Researcher: The target is a DsrE family protein: MKIGILMSTGPEHQNGHTVFALTEAFLATSHEVHLFLMDDGIFHIVKKNKIGIVAKLEKLLSKQMCVSICTQSAEKRGISESETLSGVQWLSQHTLARIVADSDRFLSFGT

The starting binder is a nanobody, numbered sequentially along its chain: QVQLQESGGGLVQAGGSLRLSCAVSGSGIIVLYAGWYRQAPGKQREFVASILTNGWIMYRDSVKGRFTISRDNAKNTVYLQMNSLKPEDTAVYYCNAEIRYPSEPLKRYDYWGQGTQVTVSS

Here is the predicted structure of the unmutated complex.
Amino acid sequence: MKIGILMSTGPEHQNGHTVFALTEAFLATSHEVHLFLMDDGIFHIVKKNKIGIVAKLEKLLSKQMCVSICTQSAEKRGISESETLSGVQWLSQHTLARIVADSDRFLSFGT
Amino acid sequence: QVQLQESGGGLVQAGGSLRLSCAVSGSGIIVLYAGWYRQAPGKQREFVASILTNGWIMYRDSVKGRFTISRDNAKNTVYLQMNSLKPEDTAVYYCNAEIRYPSEPLKRYDYWGQGTQVTVSS
Repeated sequence: MKIGILMSTGPEHQNGHTVFALTEAFLATSHEVHLFLMDDGIFHIVKKNKIGIVAKLEKLLSKQMCVSICTQSAEKRGISESETLSGVQWLSQHTLARIVADSDRFLSFGT
Repeated sequence: QVQLQESGGGLVQAGGSLRLSCAVSGSGIIVLYAGWYRQAPGKQREFVASILTNGWIMYRDSVKGRFTISRDNAKNTVYLQMNSLKPEDTAVYYCNAEIRYPSEPLKRYDYWGQGTQVTVSS
């Protein structure tokens, strides 16, 4: 089953812990996970932000796990691709919406 | 100017196979997302399959195991191999792509093809 997870909160918010734990559980039960990062959520993948979740997300990037970010959120925050983890998909809001609509289940974690 | 050209549609008997191609024309482009959608008469356009640059693939449940999406990055071409075709697969198949230029790393451009007819007879 393909599960979409949207996170719009930054690394300082406890949502990051919850999202990581859910992602691990879904992958362990043979689901596929697509994590969408928008707004402050994009800071989870900024390399200089050396909280533990960045390393954990990098380990999970595989055929069963995909991470995408909204290019508009990154542009508004002055974040370039060179500053983020490799293998993350930089997409428009329109394309993210299409991918979300085609997920089997969708979970959203905001403020 | 970027254009999407679908080919490979046609008439086929139930149980047969077709291979659709979507050639994405344009100098110096990177195809970030490519998707196949279809629309039967009187119905809404529906998702069929998609592929991202990293090889992440999604399928509509009704085509899983029968259809295979792939891409050739050297040719900027996306393929849909359709096996075990059924009459309910009859539709116009559209290619969709999101692209970027290396000189504009944060800009995204969205394009649709004109569609190719697939007809599956019983």

Modeller: All structures and binding changes here are computed predictions for each variant, not measurements.

Researcher: Is changing the binder's aspartate 110 to tyrosine predicted to improve on the starting design?

Modeller: No, it is a step backward. In CDR3, Asp110 forms a salt bridge with target Arg98. Tyrosine lies against that arginine and hydrogen-bonds to it, but lacks the charge, and binder Asn96 loses its own hydrogen bond there. The charge pairing probably matters.

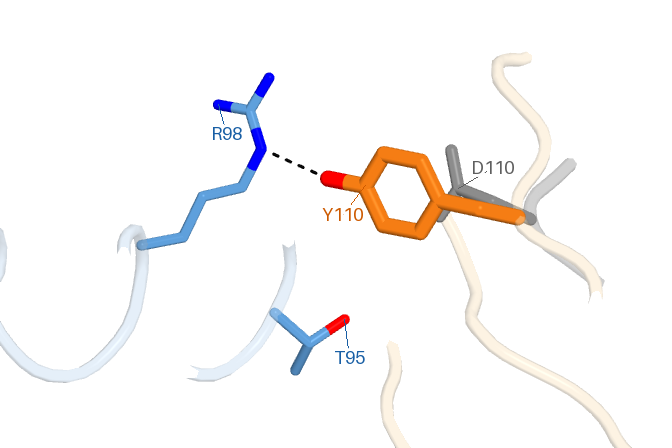
Aspartate 110 to tyrosine near target Thr95 and Arg98, with the old side chain gray, the new one orange and target residues blue. Dashes in these pictures mark polar contacts in a single prediction; the text goes by what most predictions agree on, which may be fewer bonds.

Researcher: Would ordering leucine 106 to arginine give me a better binder?

Modeller: No, a far worse one is predicted. Leu106, in CDR3, rests against target Glu75 and Trp90, while arginine keeps only Glu75. Offering an opposite charge to the glutamate apparently cannot replace nonpolar contact with the tryptophan.

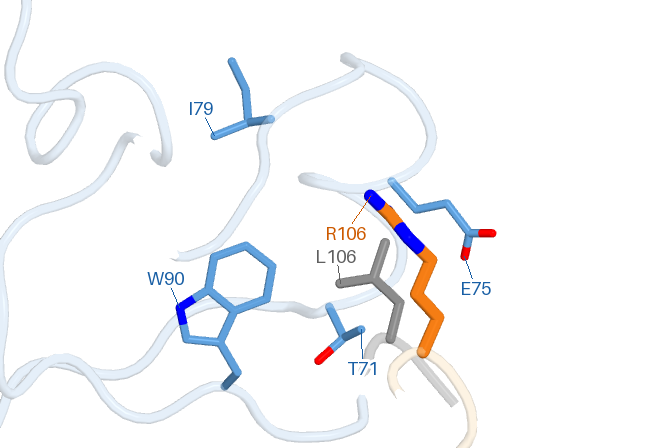
Leucine 106 to arginine, with target Thr71, Glu75, Ile79 and Trp90.

Researcher: What does leucine 52 to methionine do to the strength of the complex?

Modeller: It is predicted to weaken it greatly. Leu52, in CDR2, touches target Leu91, and methionine also reaches His34, Cys66 and Gln89. Binder Tyr33 meanwhile shifts from target Ile99 to Arg98. The wider contact does not explain the loss, though leucine's shape may simply fit better.

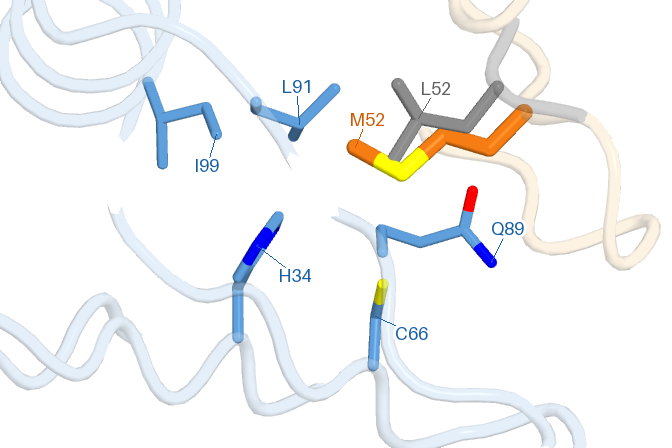
Leucine 52 to methionine, with target His34, Cys66, Gln89 and Leu91.

Researcher: Is leucine 106 to isoleucine expected to improve on the incumbent, our best design so far?

Modeller: No, it is a step backward. Both side chains meet target Glu75 and Trp90, so the contacts give no clear reason. Isoleucine branches closer to the backbone and may sit less comfortably.

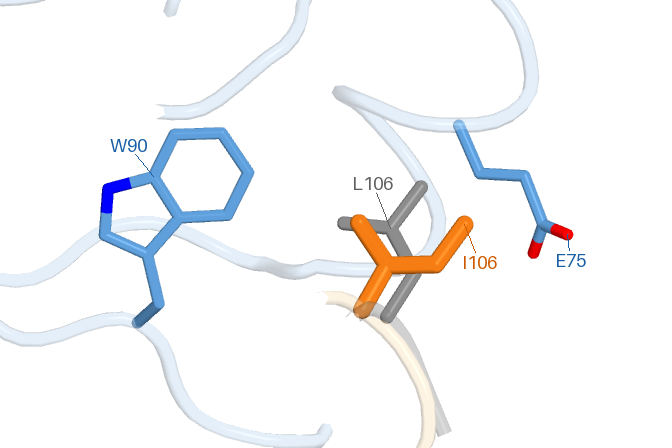
Leucine 106 to isoleucine, with target Glu75 and Trp90.

Researcher: Would tyrosine 33 to tryptophan give me a better binder than I have now?

Modeller: No, the prediction is a much worse binder. Tyr33, in CDR1, lies against target Thr95 and Ile99. The tryptophan variant cannot be placed reliably, so its contacts are unknown. The larger ring may be too bulky.

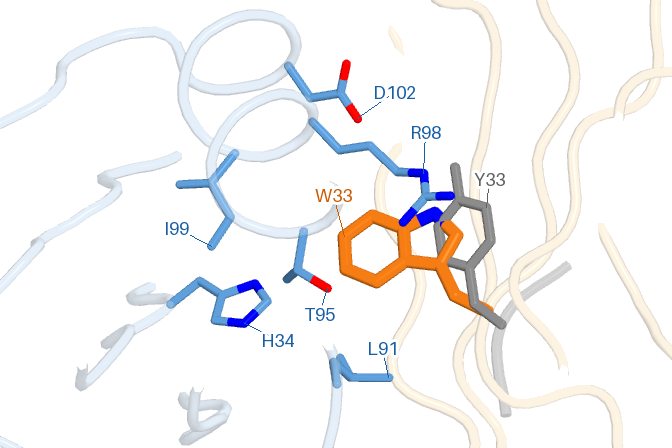
Tyrosine 33 to tryptophan, with target residues including Thr95, Arg98 and Ile99.

Researcher: How does asparagine 54 to serine affect the complex?

Modeller: It sharply weakens the modelled binding. This CDR2 position touches target Gln89 before and after, which leaves the drop unexplained. Serine is also polar, but may be a poor substitute for the longer amide.

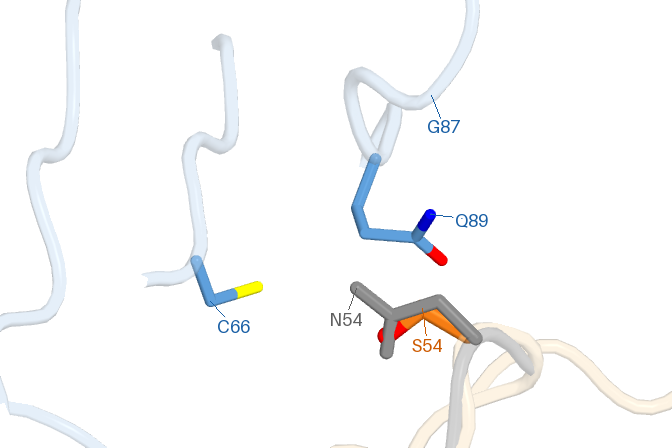
Asparagine 54 to serine, with target Cys66, Gly87 and Gln89.

Researcher: Is the binder's glutamate 98 to aspartate a predicted improvement?

Modeller: No, a large step backward. Glu98, in CDR3, hydrogen-bonds to target Thr95 and to both the side chain and backbone of target Ser92. With aspartate, no dependable arrangement emerges. The charge is unchanged but the chain is a carbon shorter, suggesting that reach matters.

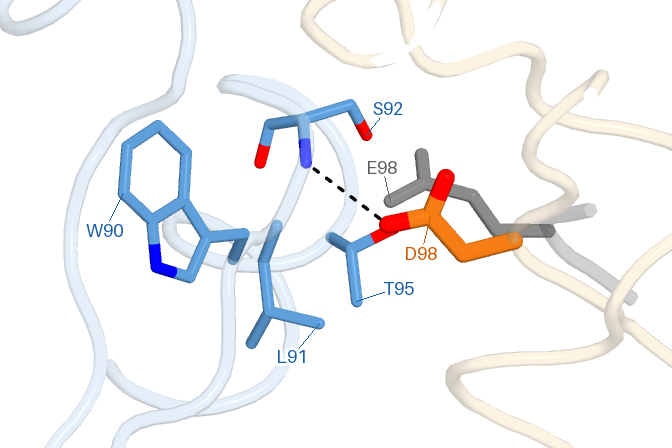
Glutamate 98 to aspartate, with target Trp90, Leu91, Ser92 and Thr95.

Researcher: Would ordering asparagine 54 to threonine get me a better binder?

Modeller: No, a far worse one is expected. Threonine still meets target Gln89, so again the contacts do not account for it. Both small hydroxyl residues fare badly, which hints that asparagine's amide or backbone preferences suit this loop.

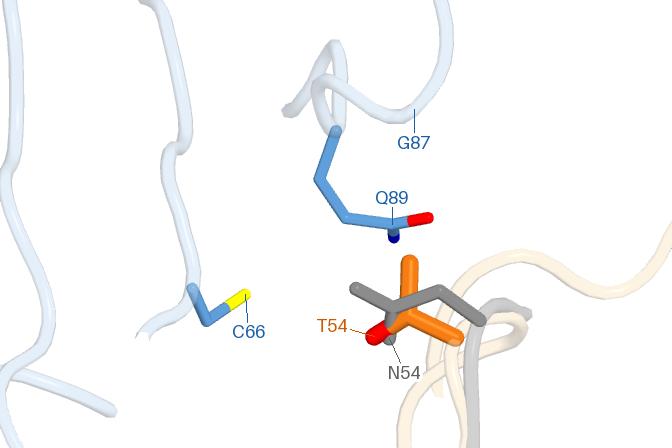
Asparagine 54 to threonine, with target Cys66, Gly87 and Gln89.

Researcher: What does asparagine 96 to histidine do to binding?

Modeller: It weakens it greatly in the prediction. Asn96, in CDR3, hydrogen-bonds to target Arg98, whereas histidine only grazes it. Binder Asp110 also loses its salt bridge to that arginine, although binder Met58 gains contact with target Ile99. The ring seems to disturb the polar network around the arginine.

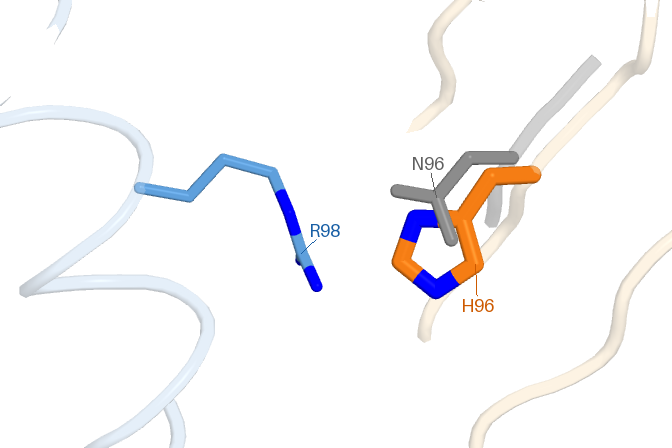
Asparagine 96 to histidine, with target Arg98.

Researcher: Is methionine 58 to asparagine predicted to beat the incumbent?

Modeller: No, they are roughly equal, so the starting design stays. Met58, in CDR2, touches target Lys2 and Asp102. Asparagine gives up Asp102 but adds a hydrogen bond to Lys2, and the loss and gain plausibly cancel.

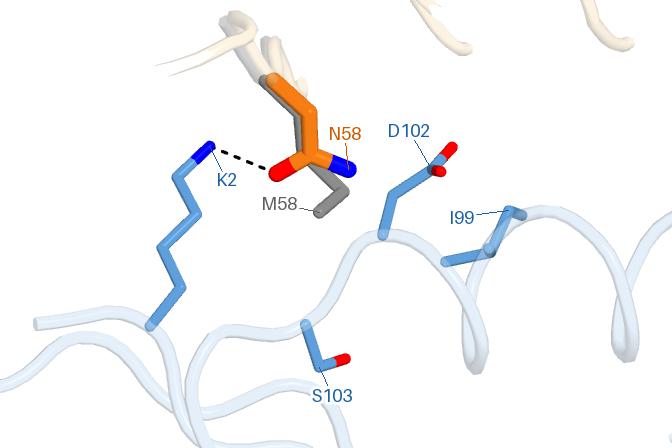
Methionine 58 to asparagine, with target Lys2, Ile99, Asp102 and Ser103.

Researcher: Would leucine 106 to phenylalanine give me a better binder?

Modeller: Yes, a better one is predicted, and it becomes the incumbent. Phenylalanine keeps leucine's contacts with target Glu75 and Trp90 and adds Ala74, while its backbone hydrogen-bonds to target Thr71. The broad, nonpolar ring probably covers this patch more fully.

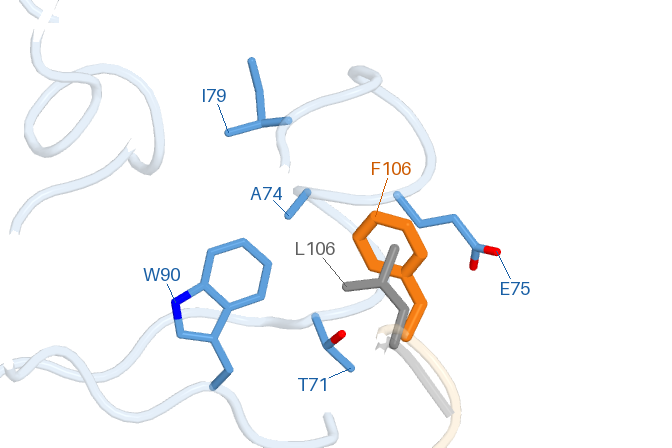
Leucine 106 to phenylalanine, with target Thr71, Ala74, Glu75 and Trp90.

Researcher: From there, what does phenylalanine 106 to aspartate do to the complex?

Modeller: It is predicted to weaken it severely. Aspartate loses the ring's contacts and only brushes target Thr71. Binder Arg108 stops resting on that threonine, though binder Trp56 gains a hydrogen bond to target His34. A short acid likely leaves the patch uncovered and may repel target Glu75.

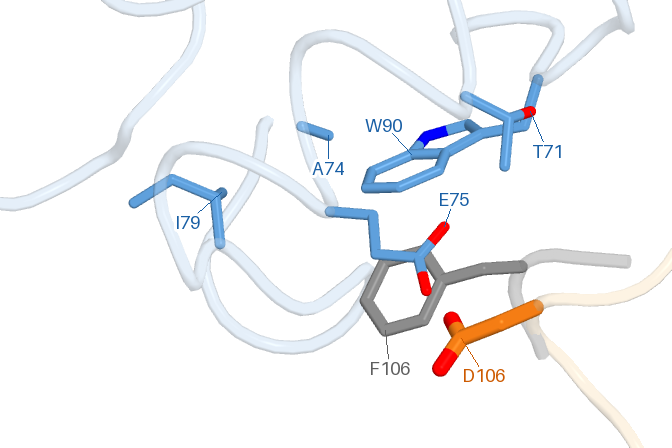
Phenylalanine 106 to aspartate, with target Thr71, Ala74, Glu75 and Trp90.

Researcher: Is leucine 52 to phenylalanine a predicted improvement on the incumbent?

Modeller: No, a step backward. The ring keeps target Leu91 and adds His34 and Gln89. Binder Asp61 and Lys64 gain salt bridges to target Lys2 and Glu32, respectively. However, binder Trp56 loses target Glu32 and Val33, and binder Ile57 loses its backbone hydrogen bond to Lys2. The extra bulk may displace CDR2.

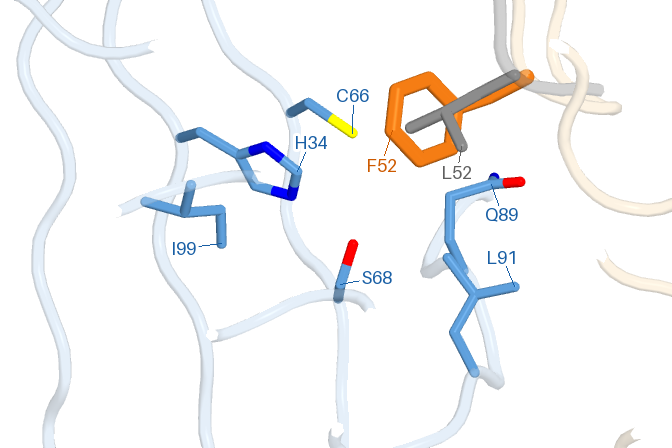
Leucine 52 to phenylalanine, with target residues including His34, Gln89 and Leu91.

Researcher: Would ordering phenylalanine 106 to glutamine give me a better binder?

Modeller: No, a much worse one is expected. Glutamine hydrogen-bonds to the backbone of target Ile79, but gives up Ala74, Glu75, Trp90 and the bond to Thr71. As in the arginine and aspartate rounds, a polar side chain seems unable to replace nonpolar packing here.

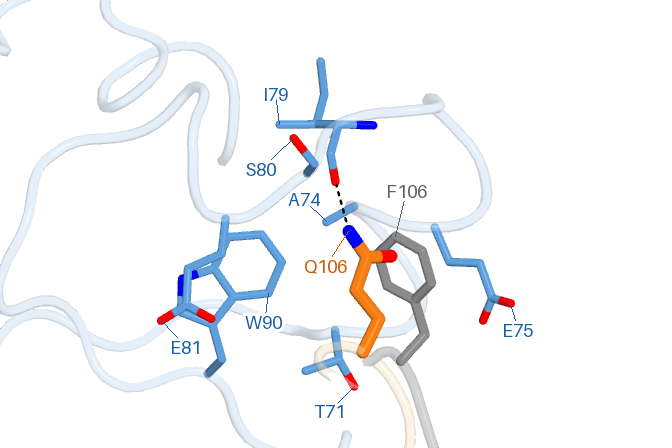
Phenylalanine 106 to glutamine, with target residues including Thr71, Glu75, Ile79 and Trp90.

Researcher: What does leucine 52 to aspartate do to the strength of the complex?

Modeller: It greatly reduces the predicted strength. The variant has no trustworthy placement on the target, so I cannot describe new contacts. Burying a charge where leucine meets the hydrophobic target Leu91 would probably be costly.

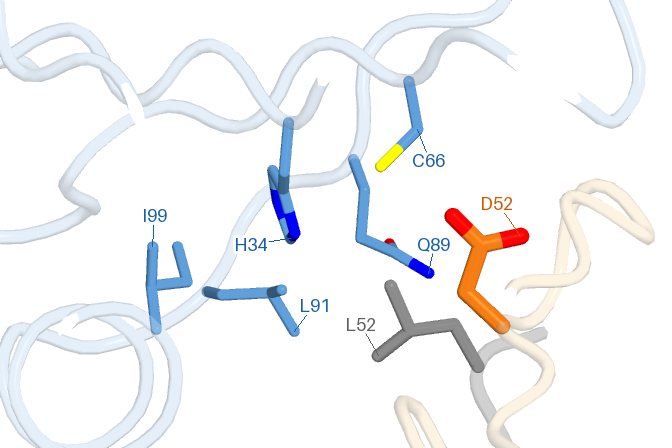
Leucine 52 to aspartate, with target His34, Gln89, Leu91 and Ile99.

Researcher: Is leucine 52 to valine expected to improve on the incumbent?

Modeller: No, it is a step backward. Valine touches target Gln89 instead of Leu91. Binder Tyr33 trades target Ile99 for Arg98, and binder Phe106 picks up target Ile79. Valine may be too short, and the rounds at this position together suggest that shape matters as well as hydrophobicity.

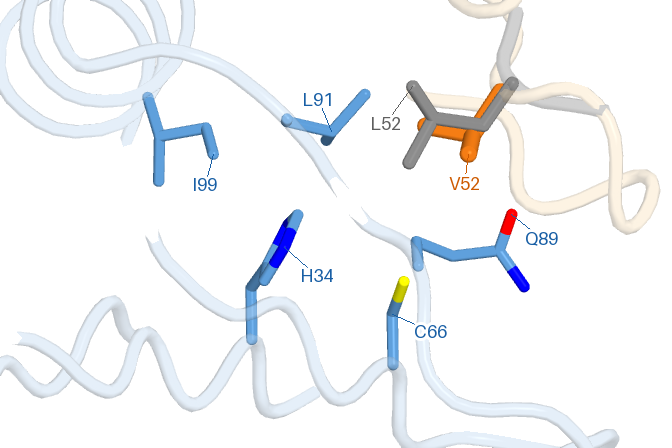
Leucine 52 to valine, with target His34, Gln89, Leu91 and Ile99.

Researcher: Would tyrosine 33 to aspartate get me a better binder?

Modeller: No, a far worse one is predicted. The ring that meets target Thr95 and Ile99 is gone, and the resulting complex is too uncertain to read. Presumably aspartate offers too little in exchange.

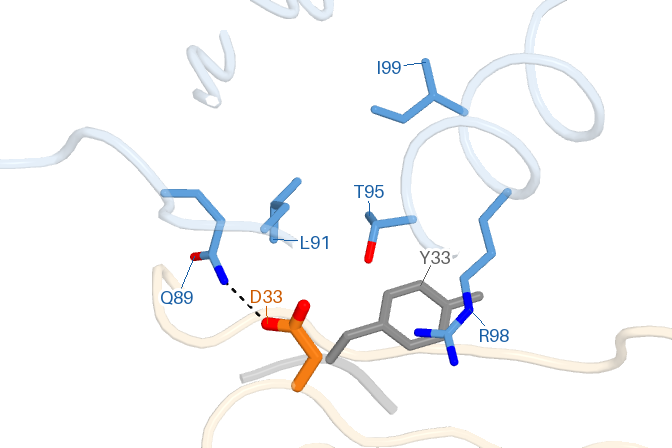
Tyrosine 33 to aspartate, with target residues including Thr95, Arg98 and Ile99.

Researcher: What does tyrosine 33 to glutamate do to the complex?

Modeller: It strengthens the predicted binding, so Glu33 joins Phe106 in the incumbent. Glutamate leaves target Thr95 and Ile99 to lie against Arg98 and form a salt bridge. In the binder's framework, Tyr37 gains a hydrogen bond to that arginine, and Phe47 moves from target Asp102 to Arg98 and Ala101. Binder Trp56 loses target Glu32, and binder Met58 loses target Lys2. Glutamate's extra carbon probably lets its charge reach where aspartate's cannot.

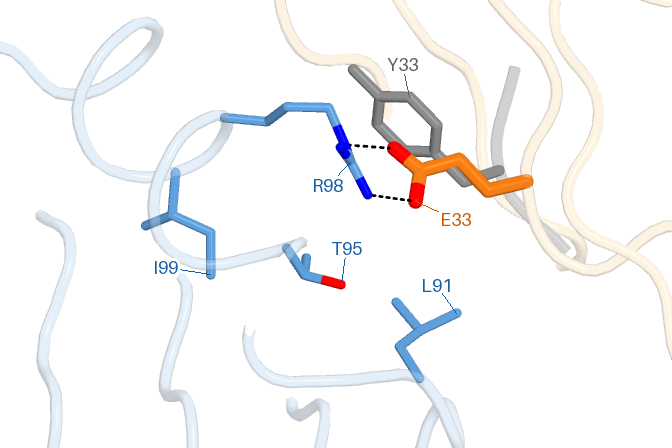
Tyrosine 33 to glutamate, with target Leu91, Thr95, Arg98 and Ile99.

Researcher: Is isoleucine 57 to leucine predicted to improve on that?

Modeller: No, it is roughly equal, and the incumbent stays. Either residue at this CDR2 position hydrogen-bonds to target Lys2 through its backbone, which is likely why the edit matters so little.

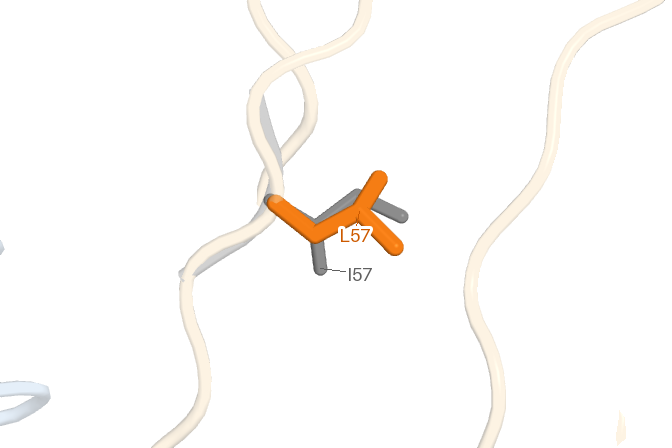
Isoleucine 57 to leucine, with no target residue near enough to be drawn.

Researcher: Which design is best overall?

Modeller: The one carrying leucine 106 to phenylalanine and tyrosine 33 to glutamate. It is predicted to bind far better than the start, with a confidently modelled interface: QVQLQESGGGLVQAGGSLRLSCAVSGSGIIVLEAGWYRQAPGKQREFVASILTNGWIMYRDSVKGRFTISRDNAKNTVYLQMNSLKPEDTAVYYCNAEIRYPSEPFKRYDYWGQGTQVTVSS

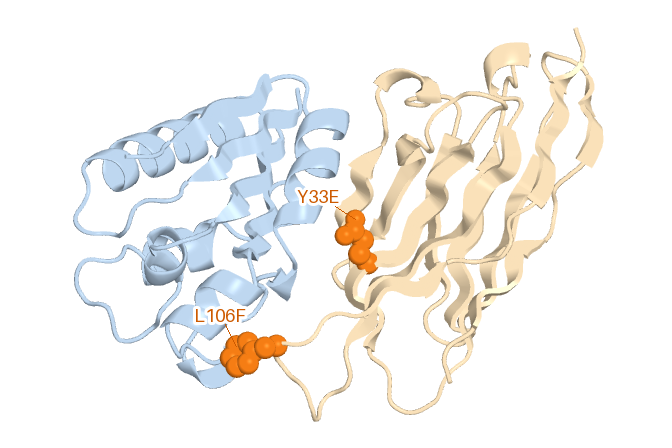
The whole final complex, with the target pale blue, the binder pale orange and the binder's Glu33 and Phe106 side chains as orange spheres.

Researcher: What does this target want from a binder?

Modeller: The predictions favor acidic and polar partners around target Arg98. In the best design, binder Glu33 supplies the salt bridge, supported by Tyr37 and Phe47. Binder Asn96 and Asp110 engage that arginine only in the earlier complex, where replacing either lowers predicted binding. Length seems to matter alongside charge, since glutamate is favored over aspartate at binder positions 33 and 98.

They also favor well-fitted nonpolar side chains: phenylalanine at binder position 106, against target Thr71, Glu75 and Trp90, and leucine at 52, against target Gln89 and Leu91. Asparagine is preferred at binder position 54. Binder Trp56 covers the target surface around His34 and Cys66, and binder Arg108 hydrogen-bonds to target Thr71 and the Trp90 backbone. Binder Lys64 and Arg100 form salt bridges with target Asp102 and Glu81, respectively. No edit tests those four binder residues, so their importance is inferred from contacts alone.

On the binder, the predictions argue against charged or polar residues at 106, reshaping or charging 52, tryptophan at 33, small hydroxyl residues at 54 and histidine at 96. Positions 57 and 58 tolerate the edits tried, without a predicted gain.